Q: What are the target and the starting antibody?

A: The target is a STAS domain-containing protein from Micromonosporaceae, possibly just one domain of it: MRTRDDGTIVLQPHGEVGLDAAVELRQTLVHLVRRVRPCRLVVDLAEVTSLDDINAGTLVAIVPVADEHGVAVFLDNSPAGVADLLCACGVPQQRLRPLPA

The starting Fv is: VH: DVQLQESGPSLVKPSQTLSLTCSVTGDSVTRDYWSWIRKFPGNRLEYMGYVDGGGGTQYNPSLKSRISITRDTSKNQYYLDLNSVTTEDTATYYCANLWQNYWGQGTLVTVSA VL: DIVLTQSPATLSVTPGNSVSLSCRASQSVNKQLHWYQQKSHESPRLLIKYASRSVSGIPSRFSGSGSGTDFTLSINSVETEDFGMYFCQQGMRNNWTFGGGTKLEIK

Computed backbone of the complex, before any changes:
């Protein structure tokens, strides 16, 4: 987890994001959105190789919670398969930012 | 007590830039989302875009080449600039914080030669 | 672009009766559907967010349901202050399309 000069917090999970990561991911996101409340939170998915349904559900659910707390959440650099899953689960287009060209 | 108030010209000539100011009191433009929405004659609404608390923007793609939303944190204001207007840009313009349900009163801008 | 079709265009109701307003999306918006009210000479206000979530300060007689393409705004026991325009808006695509509106008027 790192903080950029503009106050953006970047969270970068790695590899297979499965059931063993689910509690830590949820707790981290809830803490950032409810207590830290940066003006912008980026979940950088560039190094994620797979994302199970529970963790996908967490990423979907945090978007409206963040909006209610004034935290702009973005899910960046999503691999195509992960991006398709998140979109199908209801993540709005503007929150899914693709890998740079 | 959060209040939003639009200000700017009520008449703009075609091809010019429409520029509006939203003055925010009771909350800080360095937090949350700050939007522009317009209502055309005939009760059609269009979401134009927003600036977030960190200064990032998202725009309606139909307006992307013409729209700019900016802010001035020292004045606690945010702004709409819409370039190259035509008569089809005649509308009532609202500034708003949607999730907290704060809205300006709206300002009618007429684009006419 | 996602097209939102609201029906009926006009709905006449006697105060005290309940009504349902329909919004249909041309493609799935999941739960990213929000409802707004605009009375004559007033600014819009958000009534329901994310298809069914309540908004602070909005009377409990307003409720929303649906997912995907078919959505309903319900008003239980309409009051005279509820007459006006109602719009749905999708948040799934970043053009954030509004529906054409339903006018709720006294019967």
């Amino acid at each position: 987890m790192r903080t950029r000069d503009d106050g953006t917090i970047v969270l970068q999970p790695h590899g297979e994001v499965g059931l063993d990561a689910a509690v830590e991911l949820r707790q981290t996101l809830v803490h950032l959105v409810r207590r830290v409340r940066p003006c912008r939170l980026v979940v950088d998915l560039a190094e994620v190789t797979s994302l199970d349904d529970i963790n996908a559900g967490t990423l979907v659910a945090i978007v409206p919670v963040a909006d209610e707390h004034g935290v702009a959440v973005f899910l960046d650099n999503s691999p195509a398969g992960v991006a398709d899953l998140l979109c199908a689960c209801g993540v709005p287009q503007q929150r899914l930012r693709p890998l740079p060209a | 007590d959060v209040q939003l108030q639009e200000s700017g010209p009520s008449l703009v000539k075609p091809s010019q830039t429409l520029s509006l100011t939203c003055s925010v009191t009771g909350d800080s433009v360095t937090r949350d989302y700050w939007s522009w929405i317009r209502k055309f004659p005939g009760n059609r609404l269009e979401y134009m875009g927003y600036v977030d608390g960190g200064g990032g923007t998202q725009y309606n793609p139909s307006l992307k080449s013409r729209i700019s939303i900016t802010r001035d944190t020292s004045k606690n204001q945010y702004y709409l600039d819409l370039n190259s207007v035509t008569t089809e840009d005649t509308a009532t313009y609202y500034c708003a914080n949607l999730w907290q349900n704060y809205w300006g009163q709206g300002t009618l801008v007429t684009v006419s030669a | 672009d996602i097209v939102l079709t609201q029906s009926p265009a006009t709905l006449s109701v006697t105060p005290g009766n309940s009504v349902s307003l329909s919004c249909r999306a041309s493609q799935s918006v999941n739960k990213q559907l929000h409802w707004y009210q605009q009375k004559s000479h007033e600014s819009p206000r958000l009534l329901i967010k994310y298809a069914s979530r309540s908004v602070s300060g909005i009377p409990s007689r307003f409720s929303g349901s649906g997912s995907g393409t078919d959505f309903t705004l319900s008003i239980n026991s309409v009051e005279t202050e509820d007459f006006g325009m109602y719009f749905c808006q999708q948040g799934m695509r970043n053009n954030w399309t509004f529906g054409g509106g339903t006018k709720l008027e006294i019967k």

All structures and binding effects here come from computation, with nothing measured. Numbering is sequential along each chain. Antibody residues carry VH or VL, and unlabelled residues are the target's.

Q: Where does the antibody sit?

A: VL covers the helix bearing P64, D67 and E68, and the stretch of helix and loop from C87 to Q94. VH reaches D67, R95, the G70 loop and the strand residues R40 and A72. Each round edits the parent, meaning the best design so far, and is compared with it.

Q: The first round pairs VH G55E with VL K49N. What happens?

A: The pair is predicted to be strongly deleterious. Framework residue VL K49 forms a salt bridge with E68, which neutral asparagine cannot keep, while VH G55 in CDR-H2 only grazes R40. The variant has no reliable pose, and either edit could be responsible.

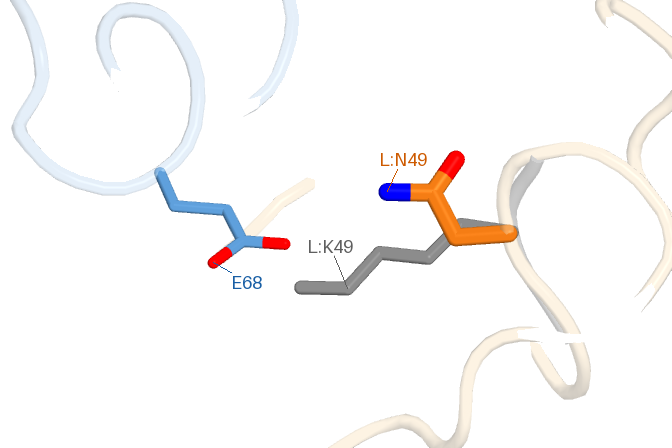
VL K49N beside E68, with the old side chain gray, the new one orange and target residues blue. Throughout, dashed lines are the polar contacts of just the one model drawn; the description keeps to bonds found in a majority of the models.

Q: What about VH R31F, in CDR-H1?

A: Computed binding goes down sharply. The arginine has no stable target contact, yet with phenylalanine the antibody cannot be placed with confidence. The contacts do not explain the drop.

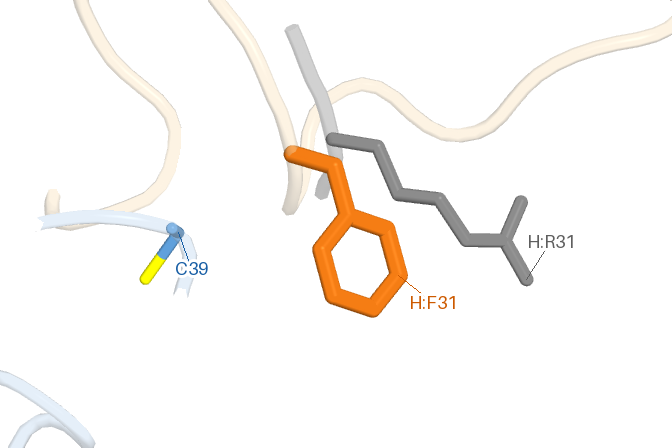
VH R31F near C39.

Q: And VH Q100R, in CDR-H3?

A: It is computed to be very unfavorable. The glutamine has no lasting hold on the target either, so no obvious contact is sacrificed. The longer, charged arginine leaves the pose uncertain, for no clear reason.

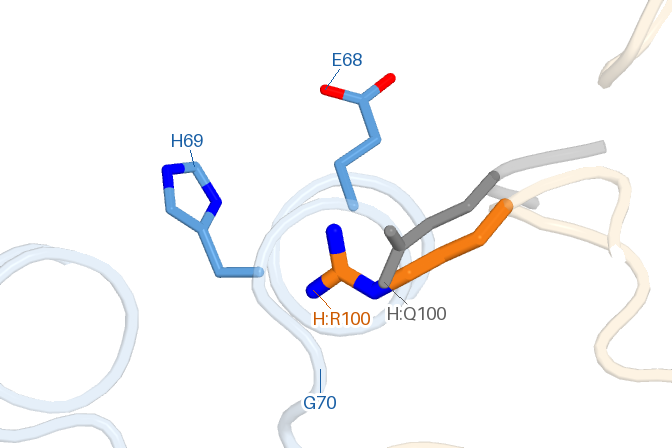
VH Q100R near E68, H69 and G70.

Q: How does VL Q32N, in CDR-L1, fare?

A: It is predicted to improve binding, and this design becomes the parent. Like glutamine, asparagine hydrogen-bonds to the G90 backbone and rests against P92. Elsewhere, VH R31 gains a hydrogen bond to the R37 backbone, VH Q58 meets Q94, and VH Y33 trades packing against D67 for R95. The shorter amide may let the antibody settle differently.

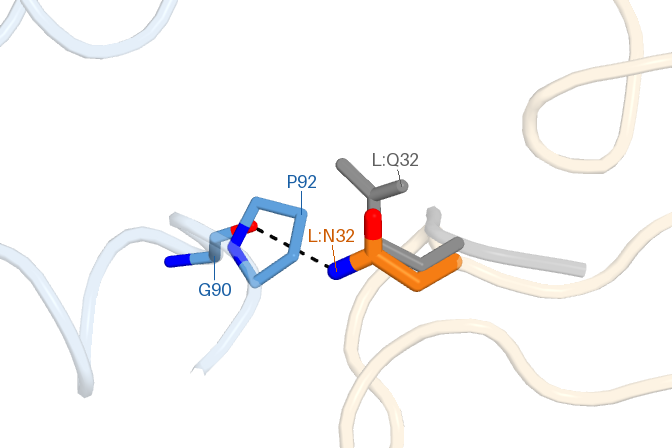
VL Q32N with G90 and P92.

Q: What do VH R31F and VH Q100R do together on this parent?

A: They are predicted to impair binding severely. Here VH R31 bonds to the R37 backbone, despite their like charges, and VH Q100 bonds to the backbone of D67 and E68. Disturbing these bonds may matter, but the variant's pose is unreliable, and both edits also fared badly before the bonds appeared.

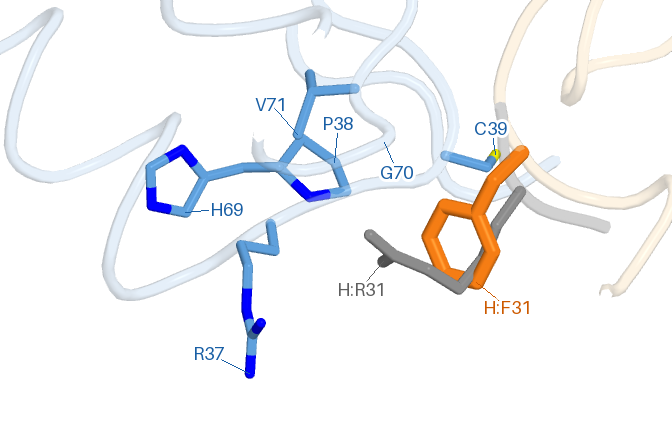
VH R31F near R37, C39 and G70.

Q: Next comes VH D32T with VL M92W.

A: Computed binding goes down steeply. In CDR-H1, VH D32 lies against G70 with a hydrogen bond between their backbones. In CDR-L3, VL M92 touches C87 and V91 and bonds to Q93 through the main chain. Branched threonine or bulky tryptophan might disrupt these close fits, but no dependable pose emerges to show how.

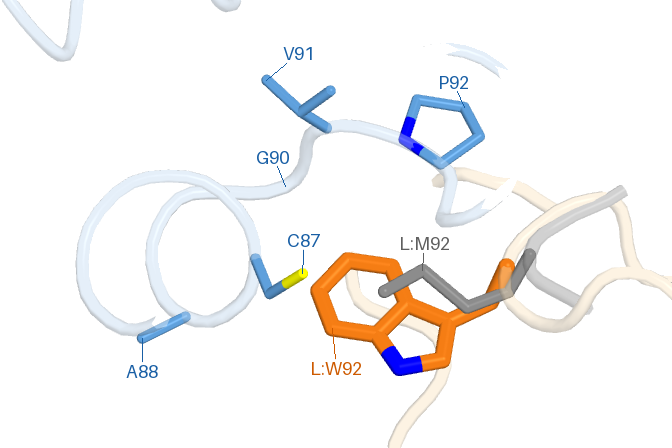
VL M92W near C87, G90 and V91.

Q: And VH R31F alone on this parent?

A: It is predicted to be highly deleterious. Phenylalanine cannot supply arginine's side-chain hydrogen bond to the R37 backbone, and the placement is again doubtful. That bond was absent in the second round, so it cannot be the whole explanation.

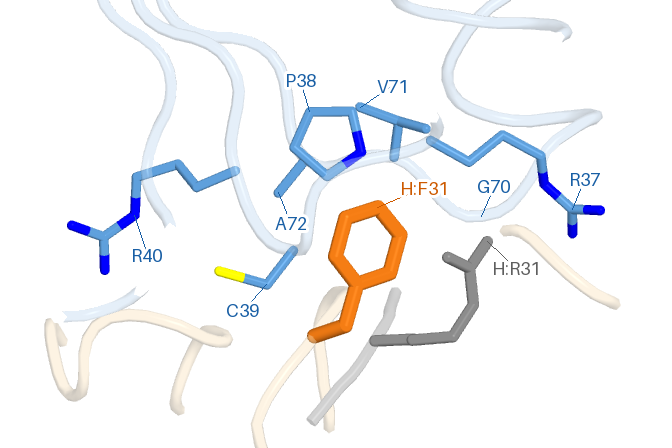
VH R31F near R37, C39, R40 and G70.

Q: What follows from VH D52Y, in CDR-H2?

A: The edit is computed to be strongly unfavorable. The aspartate forms a salt bridge with R40 and fits against A72 and F74. Tyrosine removes the charge and adds bulk, which plausibly explains why no convincing complex is found.

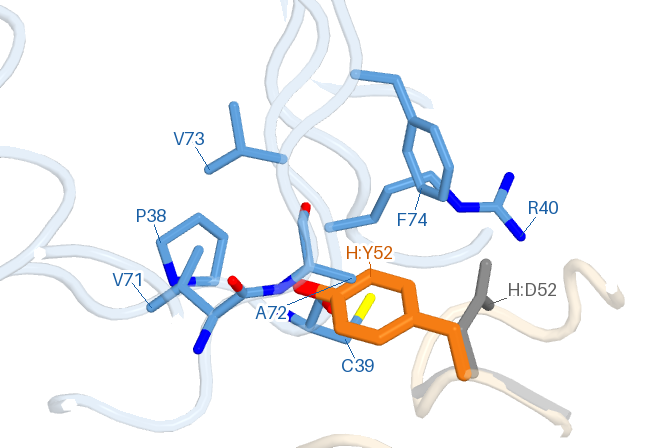
VH D52Y near R40, A72 and F74.

Q: What about VH G54D with VH W99N?

A: Computed binding goes up substantially, and both edits enter the parent. In CDR-H2, VH G54 offered R40 only a backbone hydrogen bond, whereas aspartate forms salt bridges with R40 and R97. In CDR-H3, tryptophan's packing against D67 gives way to asparagine's faint contact with D67, Q94 and R95.

Nearby, VH Y33 gains F74 and a bond to the Q94 backbone, VH R31 moves from R37 to C39, and VH D32 loses its bond to G70. Matching the arginines' charge is an appealing explanation, but neither edit is tested alone.

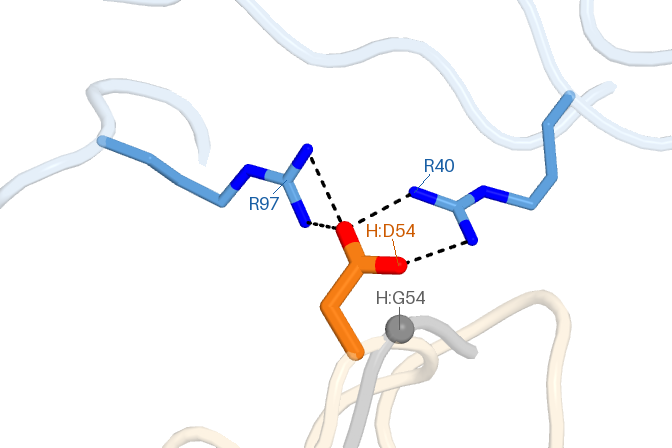
VH G54D with R40 and R97.

Q: How does VH Y50E, also in CDR-H2, turn out?

A: It is predicted to impair binding greatly. The tyrosine only brushes Q94, and the glutamate variant has no trustworthy pose. So light a contact explains little, though the ring may support neighboring loops.

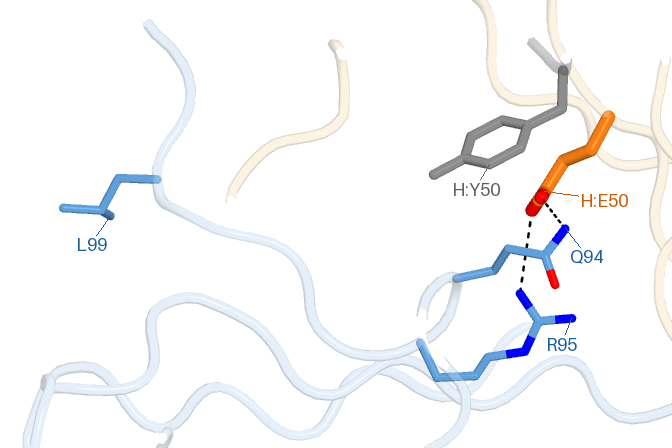
VH Y50E near Q94, R95 and L99.

Q: And VH R31F with VL M92L?

A: This pair is computed to be unfavorable. VH F31 lies against C39 and R40, giving up arginine's hydrogen bonds to the C39 and G70 backbone. VL L92 keeps methionine's contacts with C87, G90 and Q93 but loses V91. VL N30 gains a bond to the C89 backbone and VL R93 touches C87, apparently without making up the loss.

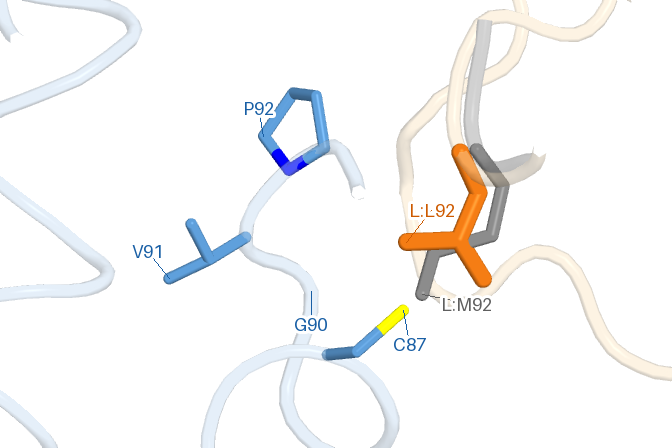
VL M92L with C87, G90 and V91.

Q: What about VH Q100R with VL N30H?

A: Together they are predicted to be neutral, so the parent stays. VH Q100 now only skims D67, G70 and V71, and arginine skims just G70. In CDR-L1, VL N30 touches G90, while histidine adds C89 and a hydrogen bond to the A88 backbone. Arginine seems tolerable in this setting, although the edits could offset each other.

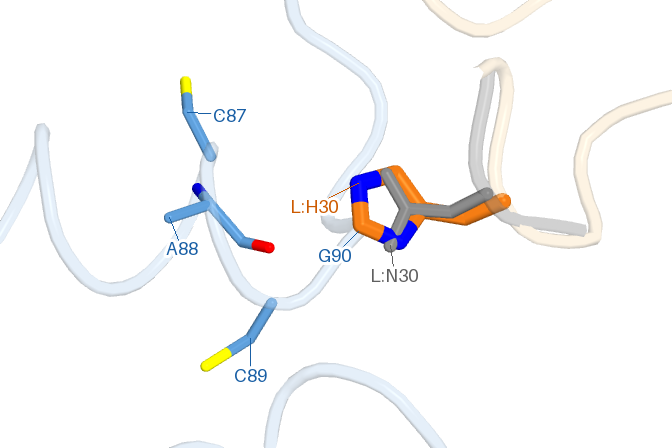
VL N30H with A88, C89 and G90.

Q: What does VH D32S do?

A: Computed binding goes down a long way. Aspartate sits against A72, whereas the smaller serine scarcely reaches G70. VH Y33 loses F74, and VL N32 loses G90 and P92. New contacts form from VH R31 to R37, VH Y33 to R95 and VH N99 to D67, suggesting that the whole antibody shifts to a poorer fit.

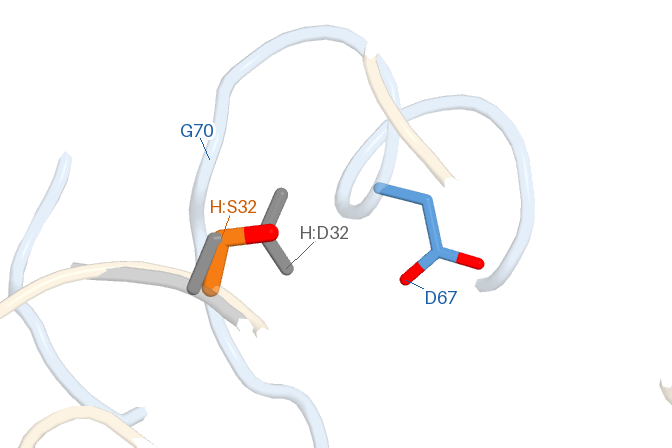
VH D32S near D67 and G70.

Q: And its neighbor, with VH Y33D?

A: That is predicted to be severely deleterious. The tyrosine lies against F74 and Q94 and hydrogen-bonds to the Q94 backbone. The variant's pose is unresolved, but a short, charged aspartate probably cannot replace that broad aromatic surface.

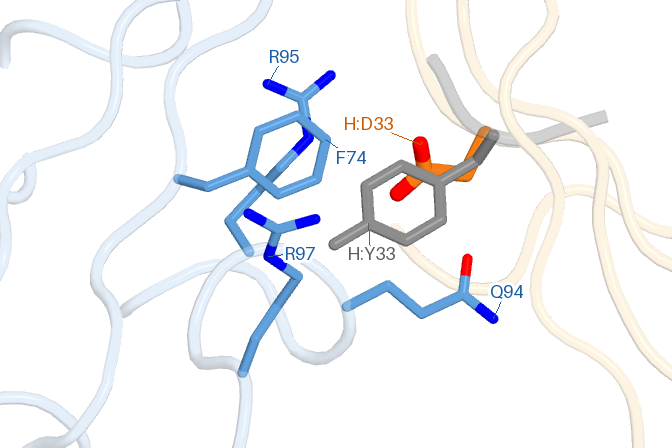
VH Y33D near F74, Q94, R95 and R97.

Q: What happens with VH R31F and VL M92Q?

A: The combination is predicted to be beneficial and becomes the parent. VH F31 exchanges arginine's bonds to the C39 and G70 backbone for packing across D6, C39 and R40. VL Q92 keeps the G90 contact and main-chain bond to Q93, and hydrogen-bonds to the backbone of C87 and V91, which methionine merely touched. VH Q100 also settles against G70, and VL N94 adds contact with Q93 and a bond to Q94.

This variant differs from the earlier leucine one only at VL 92, so glutamine is favored over leucine, probably because its amide satisfies exposed backbone groups. Whether VH F31 itself helps remains open.

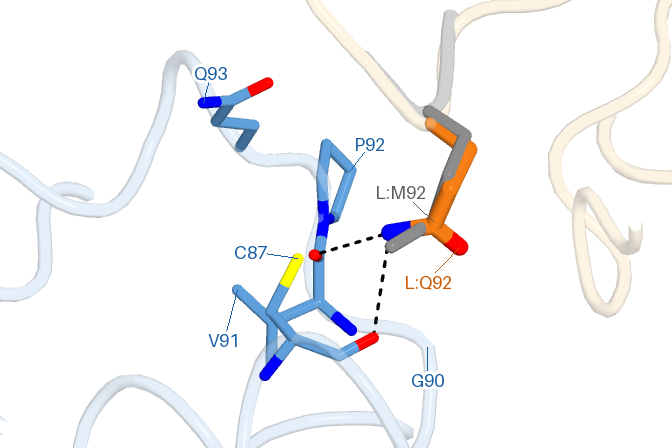
VL M92Q with C87, G90, V91 and Q93.

Q: How about VL N30H by itself?

A: It is predicted to be neutral and is not kept. Histidine again adds C89 and a bond to the A88 backbone to the existing G90 contact, while VL N94 loses its bond to Q94. Extra contacts need not bring a net gain.

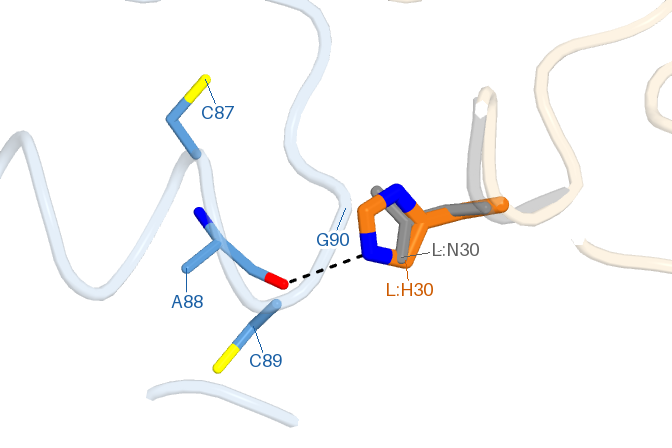
VL N30H beside A88, C89 and G90.

Q: And VL R53Q with VL Q92K?

A: These are computed to be highly unfavorable. In CDR-L2, VL R53 leans on P64 and forms a salt bridge with E68, which glutamine cannot make. Lysine at VL 92 replaces the amide bonded to C87 and V91 with a longer, charged group. With the pose undetermined, their effects cannot be separated.

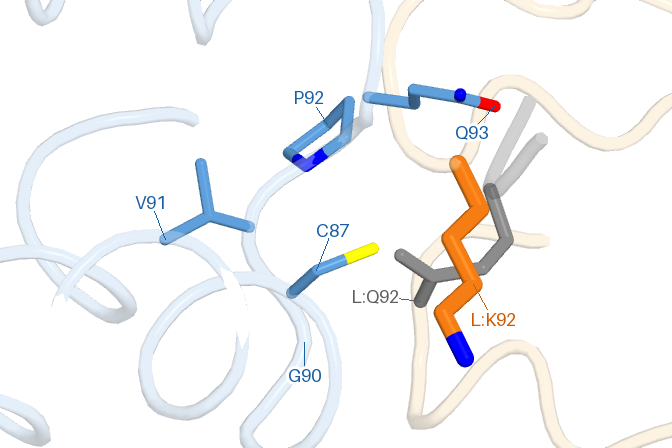
VL Q92K near C87, V91 and Q93.

Q: What about VH Y33A with VL N94L?

A: They are predicted to impair binding heavily. Alanine removes the ring lying against F74 and Q94. In CDR-L3, VL N94 touches and hydrogen-bonds to Q93 and Q94, and leucine lacks its polar side chain. Either loss could account for the absence of a credible pose.

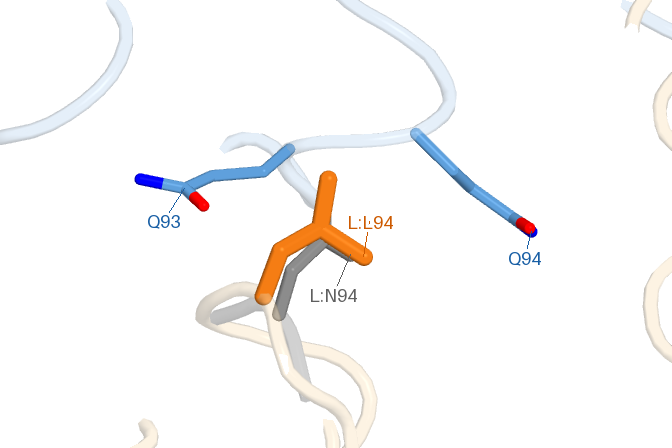
VL N94L near Q93 and Q94.

Q: Which design is best overall?

A: It is the one carrying VH R31F, G54D and W99N with VL Q32N and M92Q. Its modelled interface is confident, and its predicted binding is far better than at the start.

Its sequence is: VH: DVQLQESGPSLVKPSQTLSLTCSVTGDSVTFDYWSWIRKFPGNRLEYMGYVDGDGGTQYNPSLKSRISITRDTSKNQYYLDLNSVTTEDTATYYCANLNQNYWGQGTLVTVSA VL: DIVLTQSPATLSVTPGNSVSLSCRASQSVNKNLHWYQQKSHESPRLLIKYASRSVSGIPSRFSGSGSGTDFTLSINSVETEDFGMYFCQQGQRNNWTFGGGTKLEIK

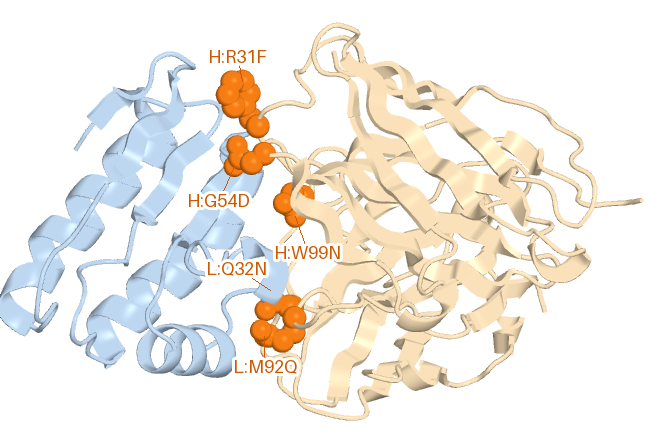
The final complex, with the target pale blue, the antibody pale orange and side chains changed from the start as orange spheres.

Q: What does this target want from a binder?

A: The predictions favor opposite charges at two patches. Aspartates at VH 52 and VH 54 meet R97, with the latter also reaching R40. Basic VL K49 and VL R53 pair with D67 and E68, beside VL Y50 against V63, P64 and D67.

Along C87 to Q94, they favor amides that hydrogen-bond to the target, largely to its backbone: VL N32 at G90, VL Q92 at C87 and V91, and VL N94 at Q93 and Q94. Aromatic VH Y33 covers F74 and Q94, with VH Y50 and VL W96 also around Q94, and VH N99 bonds to R95.

They argue against removing those charges, replacing VH Y33 or VH Y50 with acids, shrinking VH D32, or putting leucine, tryptophan or lysine at VL 92, though several of these warnings rest on paired edits. VL 30 accepts asparagine or histidine. Phenylalanine at VH 31 and arginine at VH 100 appear to depend on the surrounding design, so each needs judging afresh when the parent changes.